Engineer: The target is a plasmid stabilization protein from Saprospirales, possibly one domain of it: MAGTYTVTVTPSAIADLQEALNYIAENQSLTSANSIQDEILNAIERLEKMPESHPPVRETHDVVGTKYRRIIAGNYRIIYQVDELRPEVFVIRILHVKRGPDFVRGALL

The starting binder is a nanobody, numbered sequentially along its chain: QVQLVETGGGLVQPGGSLRLSCTASGFPFNFYALTWYRQAPGKQRELVAVIGLSGSNTNYTDSVRGRFTISRDNTKNMVYLQMNSLKPEDTAVYYCNVHGGDSWGQGTQVTVSS

Co-folded model of the target and the binder:
């Protein structure tokens, strides 16, 4: 109750996830895709508590401050936004860590 | 598309119990928080219970706390509502949904009456 957040994975983040998993399944294996899916799920579940303890997204910090935060699962950055008043967490994007700064800014801004 | 089918409603006496089930398909179930809502005649749909992704993070509206239990089975894509100590004011059509979702099934009628 106090300090616990409901986590919502947005349609854009679900689309990102499906794209990543399809790519891995086609280019590596179903086992690899299932493994990263589990890592991403576990990371998202952790956001139910203390979501503000994770770093802001550096690529957008100069424009929107700490609006977007992120947590890492394998090679993926899980980008989310916190509404302290509800309290809720919205997972906005799930991007490969090698995406460059312009791509990250375009996805968020 | 998201499809949600509610079952398990019925007529029960005050003090009785019912277990509602919701079967989900068309989306990656494990990545969604799930919610039970209810709508009594002439009233707006209200939140009853919410369950987080892992099943351990639950919350309830005050009028059902201690009497109702939400649970989920991620291997079967199902969410449940165990309703104990039922009262006439629990009479409503019950709906499950993804938390914050706007697609609704037909619901399942719960009637608590002598």
């Amino acid at each position: 109750m106090a300090g616990t957040y409901t986590v919502t994975v947005t349609p854009s983040a679900i689309a990102d996830l499906q794209e990543a998993l399809n790519y891995i399944a086609e280019n590596q294996s179903l086992t690899s895709a299932n493994s990263i899916q589990d890592e991403i799920l576990n990371a998202i579940e952790r956001l139910e508590k203390m979501p503000e303890s994770h770093p802001p997204v550096r690529e957008t910090h100069d424009v929107v401050g700490t609006k977007y935060r992120r947590i890492i699962a394998g090679n993926y950055r899980i980008i989310y936004q916190v509404d302290e008043l509800r309290p809720e967490v919205f997972v906005i994007r799930i991007l490969h860590v090698k995406r460059g700064p312009d791509f990250v800014r375009g996805a968020l801004l | 598309q998201v499809q949600l089918v509610e079952t398990g409603g019925g007529l029960v006496q005050p003090g009785g119990s019912l277990r509602l089930s919701c079967t989900a398909s068309g989306f990656p179930f494990n990545f969604y928080a799930l919610t039970w809502y209810r709508q009594a005649p002439g009233k707006q749909r209200e939140l009853v219970a919410v369950i987080g992704l892992s099943g351990s993070n639950t919350n309830y509206t005050d009028s059902v706390r201690g009497r109702f239990t939400i649970s989920r089975d991620n291997t079967k894509n199902m969410v449940y509502l165990q309703m104990n100590s039922l009262k006439p004011e629990d009479t409503a059509v019950y709906y499950c949904n993804v938390h914050g979702g706007d697609s609704w099934g037909q619901g399942t009628q719960v009637t608590v009456s002598s």

How does it sit?

Analyst: The structures and binding outcomes here are all computed, not measured. The binder's CDR1 lies against the target's helices, CDR2 sits near target Glu45 and Glu48, and CDR3 reaches the strands at target Thr6 and Glu88. This is our template, the best design so far, on which each step builds.

Engineer: Binder Phe31 packs against target Leu17, Gln37, Leu41 and Ile44. Binder Leu53 touches target Ile44 and Glu45, and its backbone hydrogen-bonds to Glu48. Should I expect phenylalanine 31 to valine with leucine 53 to methionine to boost binding?

Analyst: No, expect a steep predicted decline, with no reliable pose. Valine may be too short to fill the ring's hydrophobic site, though methionine could share the blame.

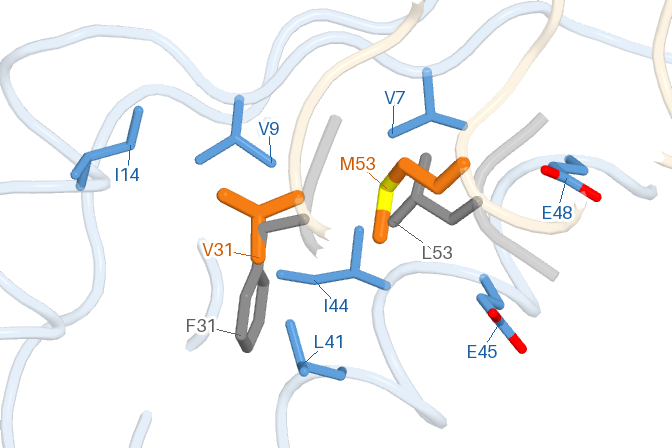
Phenylalanine 31 to valine and leucine 53 to methionine near target Leu41, Ile44 and Glu45, with old side chains gray, new ones orange and target residues blue. Only one of the repeated predictions is pictured each time, with dashes for its possible hydrogen bonds; the discussion ignores those that don't recur across predictions.

Engineer: Binder Asn30 grazes target Leu41, and binder Ser54 rests on target Glu45. Could asparagine 30 to threonine with serine 54 to arginine cost some grip?

Analyst: Yes, the predicted grip loosens. Arginine looks suited to this acidic patch, but without a trustworthy pose, contacts can't explain the loss.

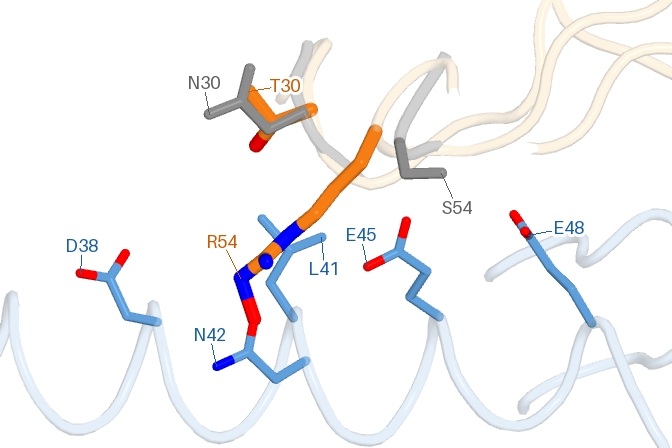
Serine 54 to arginine and asparagine 30 to threonine, with target Asp38, Leu41 and Glu45.

Engineer: Binder Asn57 lies against target Thr4 and Glu48 and hydrogen-bonds to the Tyr5 backbone. I'm worried asparagine 57 to threonine, plus serine 54 to asparagine beside target Glu45, might wreck binding. Should I be?

Analyst: Yes, binding is predicted to worsen, and the placement is uncertain. Threonine may not reach the backbone as the amide does.

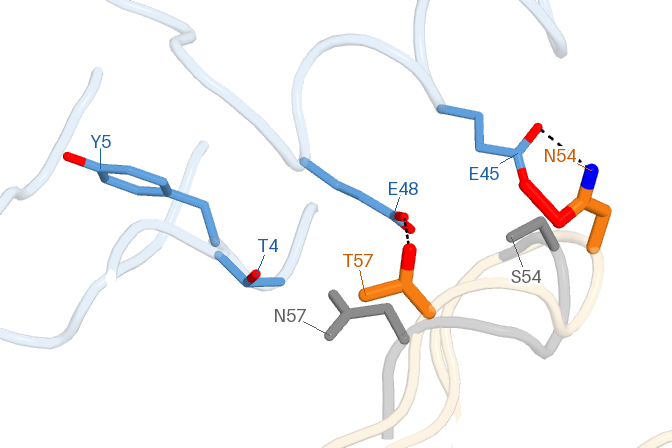
Asparagine 57 to threonine and serine 54 to asparagine, with target Tyr5, Glu45 and Glu48.

Engineer: Back at the binder residues facing target Leu41, Ile44 and Glu45, should phenylalanine 31 to tyrosine, leucine 53 to histidine and serine 54 to threonine boost binding?

Analyst: No, expect a large drop, with no settled pose. Putting polar groups on two hydrophobic contacts may be costly.

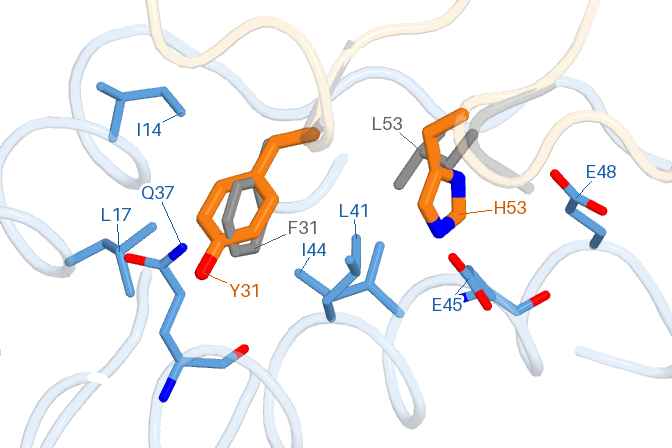
Phenylalanine 31 to tyrosine and leucine 53 to histidine, overlaid on the earlier pose near target Leu17, Leu41 and Ile44.

Engineer: In CDR3, binder His99 touches target Thr6 and hydrogen-bonds to Glu88. Could histidine 99 to asparagine, with phenylalanine 31 to tyrosine against the helices, cost some grip?

Analyst: Yes, the modelled grip loosens greatly, and no convincing pose emerges. Two separate anchors may be disturbed at once. The starting design remains the template.

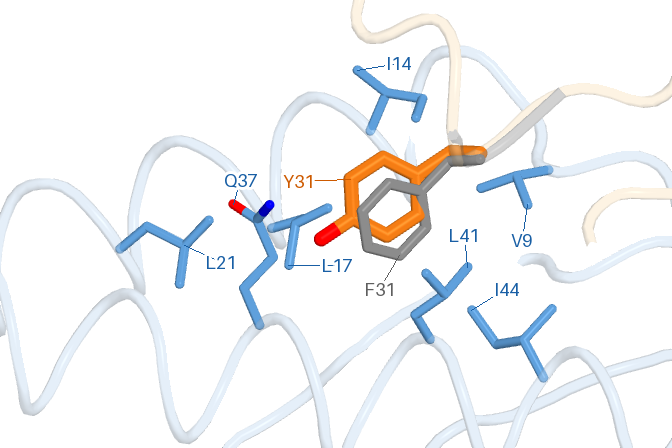
Phenylalanine 31 to tyrosine, overlaid on the earlier pose among target Leu17, Gln37, Leu41 and Ile44.

Engineer: Binder Pro28 and Tyr32 both touch target Ile14, while binder Gly100 has no steady contact. Should I worry about proline 28 to phenylalanine, tyrosine 32 to phenylalanine and glycine 100 to asparagine?

Analyst: No, they should enhance binding, and all three enter the template. Binder Phe28 spreads across target Ile14, Leu17, Gln18 and Leu21, and binder Phe32 keeps Ile14. Binder Asn100 hydrogen-bonds to target Thr8, Arg86 and Glu88, while binder Ser54 loses its packing on Glu45. The ring probably buries more hydrophobic surface, and the amide can both donate and accept hydrogen bonds, but the credit can't be divided.

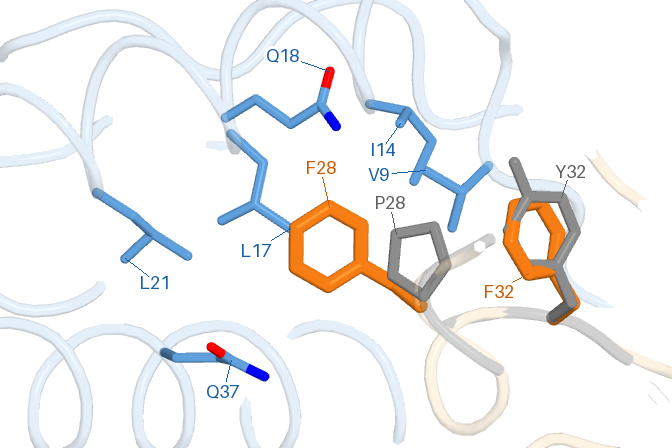
Proline 28 to phenylalanine and tyrosine 32 to phenylalanine, with target Ile14, Leu17, Gln18 and Leu21.

Engineer: Binder Gly52 just brushes target Glu48. Should I expect a boost from glycine 52 to methionine, with asparagine 57 to threonine at the bond to target Tyr5?

Analyst: No, expect a decline. Binder Met52 packs against target Thr4, Tyr5, Thr6 and Glu48, but binder Thr57 loses the backbone bond and only skims Thr4 and Glu48. The added packing apparently doesn't replace that bond.

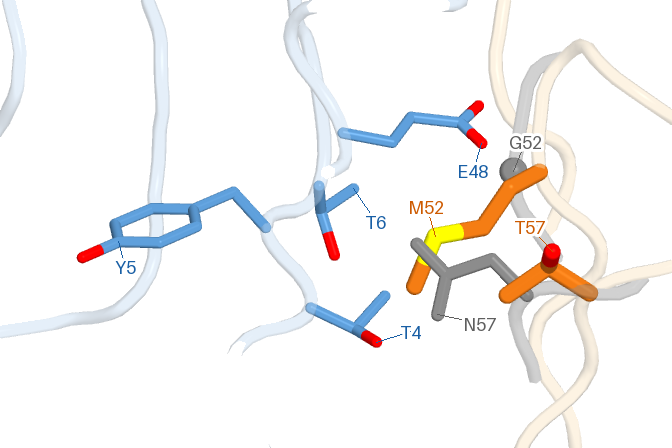
Glycine 52 to methionine and asparagine 57 to threonine, with target Thr4, Tyr5, Thr6 and Glu48.

Engineer: Binder Phe31 now also touches target Ile40, and binder Ala33 lightly meets target Thr6 and Val7. Could phenylalanine 31 to tyrosine with alanine 33 to threonine cost some grip?

Analyst: Yes, the predicted grip loosens. Binder Tyr31 keeps the ring's contacts and bonds to the target's Gln37 backbone. Binder Thr33 packs on target Thr6 and bonds to the Val7 backbone, but binder His99 loses its bond to target Glu88. New hydrogen bonds may not repay the cost of pulling hydroxyls out of water.

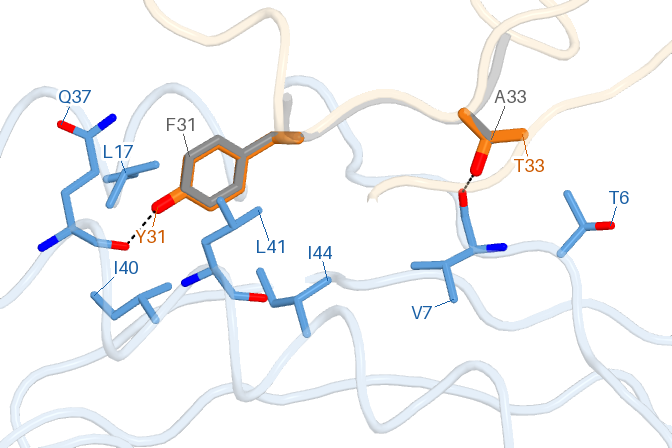
Phenylalanine 31 to tyrosine and alanine 33 to threonine, with target Thr6, Val7, Gln37 and Leu41.

Engineer: Binder Phe28 covers target Ile14 through Leu21, binder Phe32 touches Ile14, and binder Asn100 bonds to the strands and Arg86. Should I worry about phenylalanine 28 to tyrosine, phenylalanine 32 to lysine and asparagine 100 to tyrosine?

Analyst: Yes, binding is predicted to worsen. Binder Tyr28 loses target Leu21, and binder Lys32 hardly reaches Ile14. Binder Tyr100 bonds to target Arg86 and Glu88 and packs on Glu88 and Phe90, but drops Thr8. Losing Leu21 and Thr8 may outweigh that packing and some gained in CDR2.

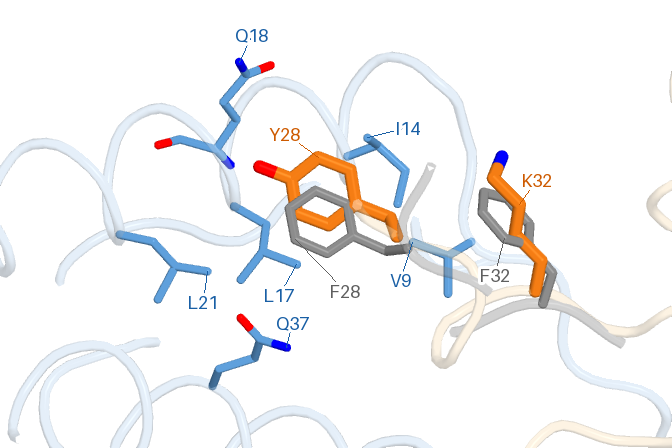
Phenylalanine 28 to tyrosine and phenylalanine 32 to lysine, with target Ile14, Leu17 and Leu21.

Engineer: Binder His99 and Asn100 both bond to target Glu88. Should histidine 99 to serine with asparagine 100 to tyrosine boost binding?

Analyst: No, expect it to fall. Binder Ser99 rests on target Thr8, and binder Tyr100 on Thr8, Thr10 and Pro11. CDR2 gains some packing, but both residues lose their hydrogen bonds, which probably matters more on this polar surface.

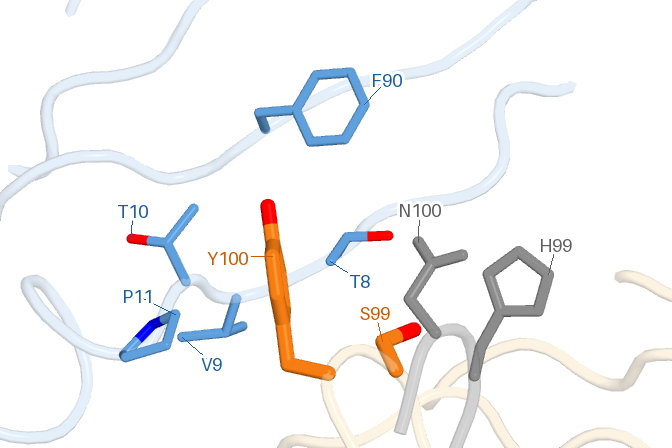
Asparagine 100 to tyrosine and histidine 99 to serine near target Thr8, Thr10 and Pro11, with the old binder overlaid on the new pose.

Engineer: Binder Val50 grazes target Thr6, and binder Ser54 grazes target Glu45 and Glu48. Could valine 50 to asparagine and serine 54 to isoleucine, with phenylalanine 31 to tyrosine between the helices, cost some grip?

Analyst: Yes, a great deal in the prediction, and the pose is unresolved. Isoleucine offers the glutamates no polar partner, and tyrosine's hydroxyl may again be a burden.

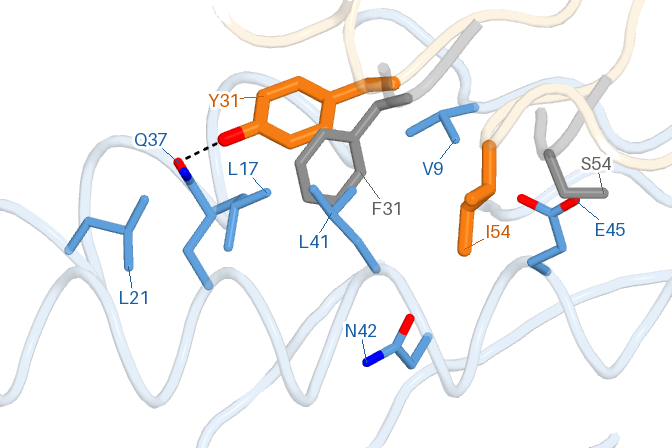
Phenylalanine 31 to tyrosine and serine 54 to isoleucine, with target Leu17, Leu41 and Glu45.

Engineer: Should I worry about phenylalanine 31 to methionine in the site around target Leu41, with asparagine 57 to histidine at target Tyr5?

Analyst: Yes, predicted binding worsens sharply, leaving no dependable pose. Methionine is hydrophobic but lacks a rigid, flat face, and histidine may not match the amide's geometry.

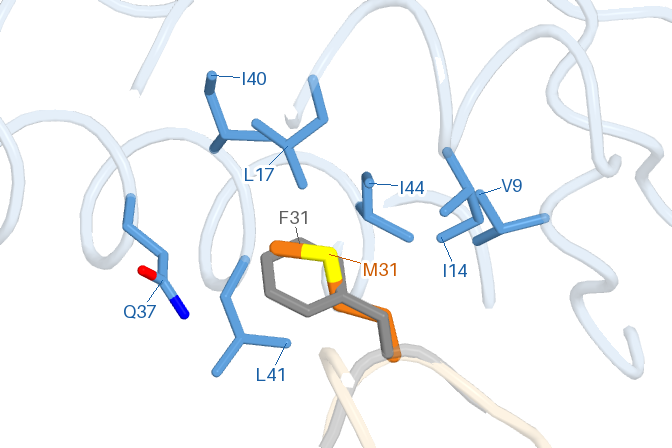
Phenylalanine 31 to methionine, with target Leu17, Ile40, Leu41 and Ile44.

Engineer: Should I expect a boost from serine 54 to arginine beside the target's glutamates, with histidine 99 to serine at target Thr6 and Glu88?

Analyst: No, expect a decline. Binder Arg54 forms salt bridges with target Asp38 and Glu45 and bonds to Asn42. But CDR2's contacts rearrange, binder Asn57 trades its bond to target Tyr5 for one to Glu48, and binder Ser99 loses Glu88. Exposed salt bridges may be worth less than those anchors.

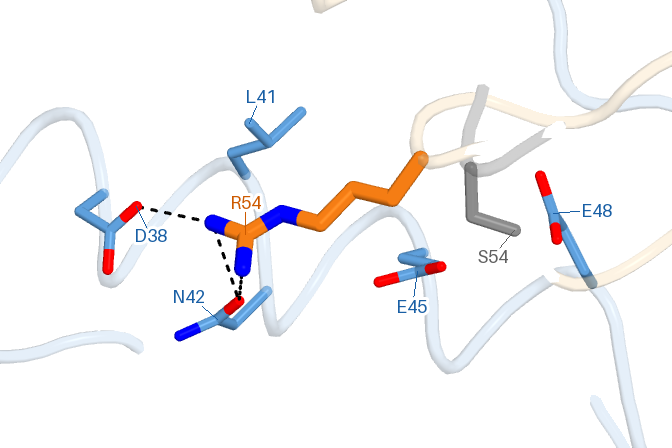
Serine 54 to arginine, with target Asp38, Asn42 and Glu45.

Engineer: Binder Phe28 covers the Leu17 helix of the target, Ala33 sits by its Val7, and Leu53 by its Ile44. Could phenylalanine 28 to valine, alanine 33 to phenylalanine and leucine 53 to glutamine cost some grip?

Analyst: Yes, the computed grip loosens drastically, with no credible pose. Two hydrophobic contacts are probably weakened, and a ring at binder position 33 may crowd the strand.

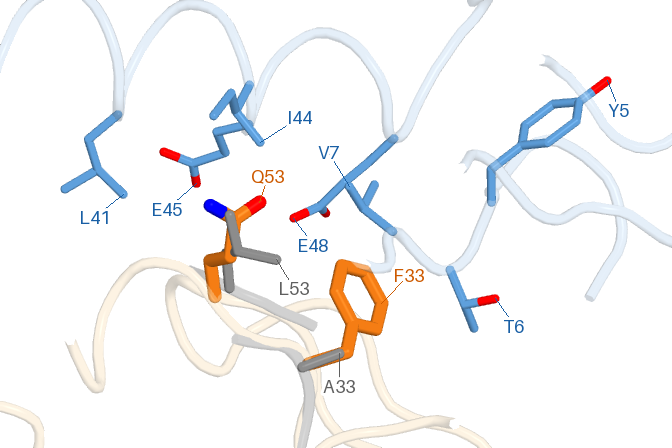
Leucine 53 to glutamine and alanine 33 to phenylalanine, with target Thr6, Val7 and Ile44.

Engineer: Binder Phe32 touches target Ile14, and binder Gly55 has no lasting contact. Should I worry about phenylalanine 32 to lysine with glycine 55 to alanine?

Analyst: No, they should enhance binding, and both join the template. Neither new residue steadily touches the target, but binder Asn57 and the Ser54 backbone gain hydrogen bonds to target Glu48. Alanine may stiffen CDR2, although that is only an inference. The ring at binder position 32 seems dispensable.

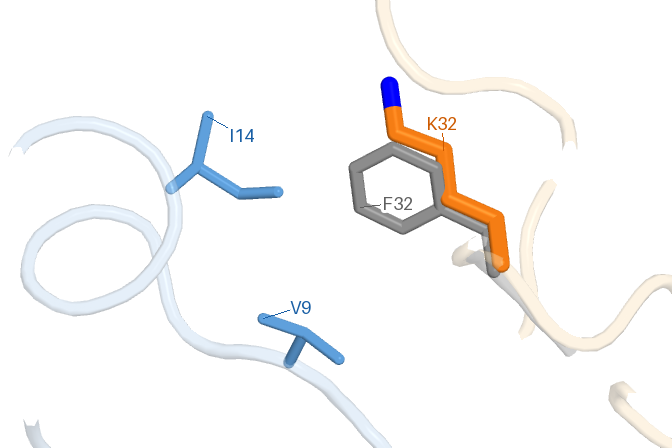
Phenylalanine 32 to lysine, with target Val9 and Ile14.

Engineer: Binder Phe28 and Phe31 flank target Leu17. Should phenylalanine 28 to tyrosine with phenylalanine 31 to isoleucine boost binding?

Analyst: No, expect a severe decline and no clear pose. A branched side chain may fill the site poorly, and binder Tyr28 has already appeared without the contact to target Leu21.

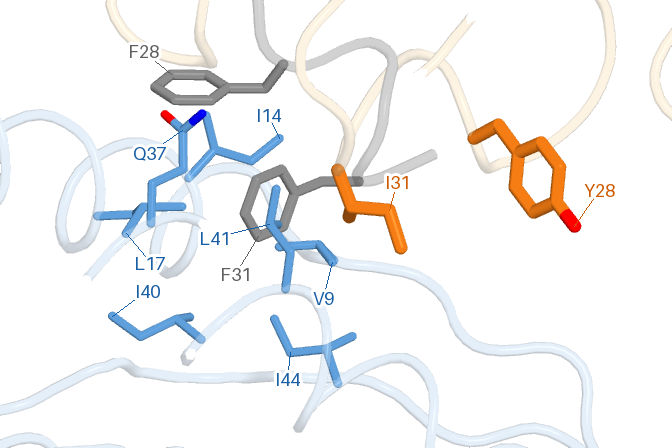
Phenylalanine 31 to isoleucine and phenylalanine 28 to tyrosine, with target Ile14, Leu17 and Leu41.

Engineer: Binder Gly52 and Asn59 skim target Glu48 and Met1, respectively. Could glycine 52 to serine and asparagine 59 to proline, with phenylalanine 31 to asparagine against the helices, cost some grip?

Analyst: Yes, the predicted loss is large, and the placement is doubtful. A small amide suits that hydrophobic site poorly, and proline may distort the binder's backbone.

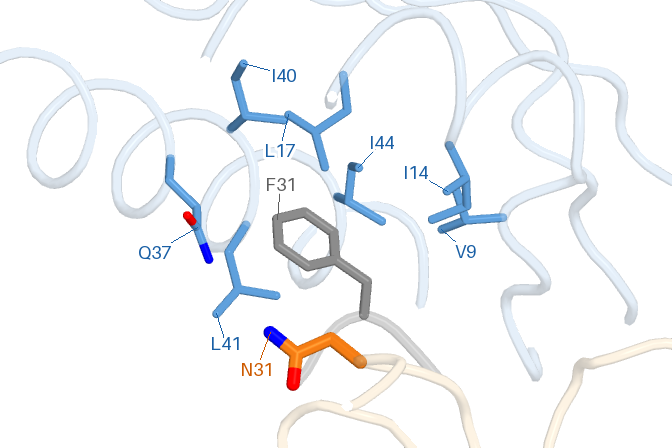
Phenylalanine 31 to asparagine, overlaid on the earlier pose among target Leu17, Ile40, Leu41 and Ile44.

Engineer: Binder Asn57 now bonds to target Tyr5 and Glu48. Should I worry about asparagine 57 to tyrosine, with phenylalanine 31 to histidine by target Leu41?

Analyst: Yes, modelled binding is far worse, without a reliable pose. Histidine's ring is probably too polar there, and tyrosine is unlikely to reproduce the amide's bonds.

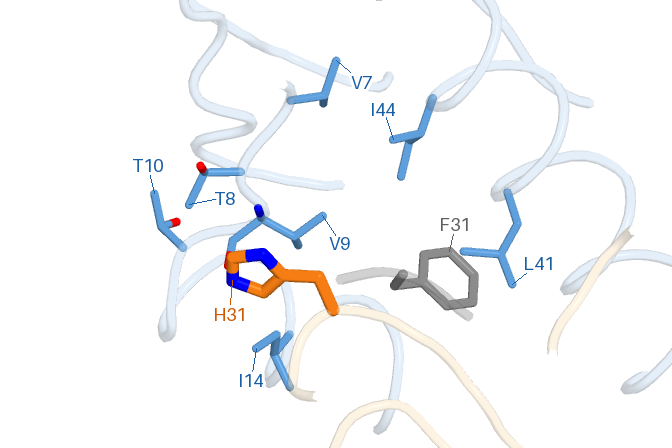
Phenylalanine 31 to histidine, with target Val9, Ile14, Leu41 and Ile44.

Engineer: Binder Asn30 packs on target Leu41, and binder Leu34 makes no steady contact. Should I expect asparagine 30 to arginine with leucine 34 to phenylalanine to boost binding?

Analyst: Yes, a boost is likely, and both are carried forward. Binder Arg30 keeps target Leu41 and adds a salt bridge to Asp38, while binder Leu53 gains target Val7. Arginine plausibly lays its long stem on the leucine while its tip reaches the acid. Binder Phe34 stays off the target but could contribute indirectly.

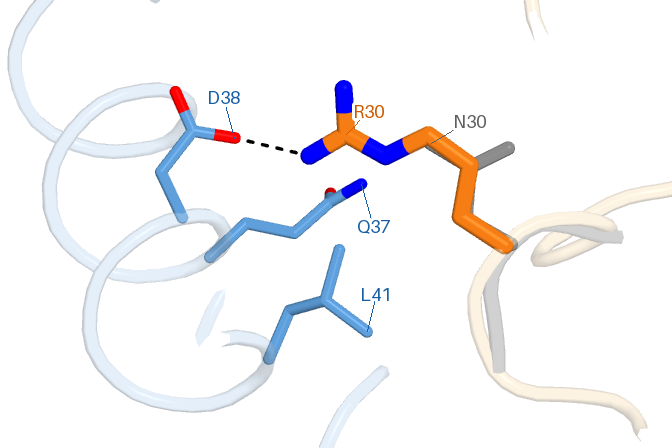
Asparagine 30 to arginine, with target Gln37, Asp38 and Leu41.

Engineer: Which design is best overall?

Analyst: This last template, predicted with a confident interface to bind far better than the start: QVQLVETGGGLVQPGGSLRLSCTASGFFFRFKAFTWYRQAPGKQRELVAVIGLSASNTNYTDSVRGRFTISRDNTKNMVYLQMNSLKPEDTAVYYCNVHNGDSWGQGTQVTVSS

It carries binder Phe28, Arg30, Lys32, Phe34, Ala55 and Asn100.

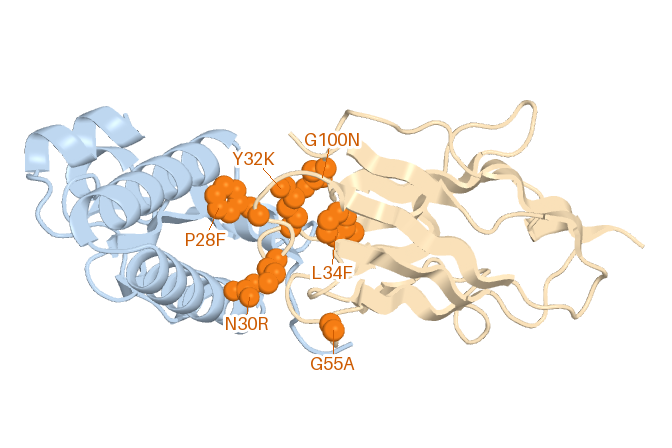
The whole final complex, with the target pale blue, the binder pale orange and side chains that differ from the start as orange spheres.

Engineer: So what does this target want?

Analyst: The predictions favor hydrophobic side chains on the helices: binder Phe28 over target Ile14, Leu17, Gln18 and Leu21, binder Phe31 among target Val9, Leu17, Gln37, Ile40, Leu41 and Ile44, and binder Leu53 on target Val7, Ile44 and Glu45. Around them they favor well-placed polar groups: binder Arg30 at target Asp38, binder Ser54 and Asn57 at target Glu48, with Asn57 also holding the Tyr5 backbone, and binder His99 and Asn100 at target Glu88, with Asn100 also reaching Thr8 and Arg86.

Changes always come in groups, so individual roles are inferred. Still, every design replacing binder Phe31, Leu53, Ser54, Asn57 or His99 is predicted to be weaker. The predictions argue against shrinking the two phenylalanines or making them polar, and against trading hydrogen bonds at the target's strands for bulk or for salt bridges elsewhere.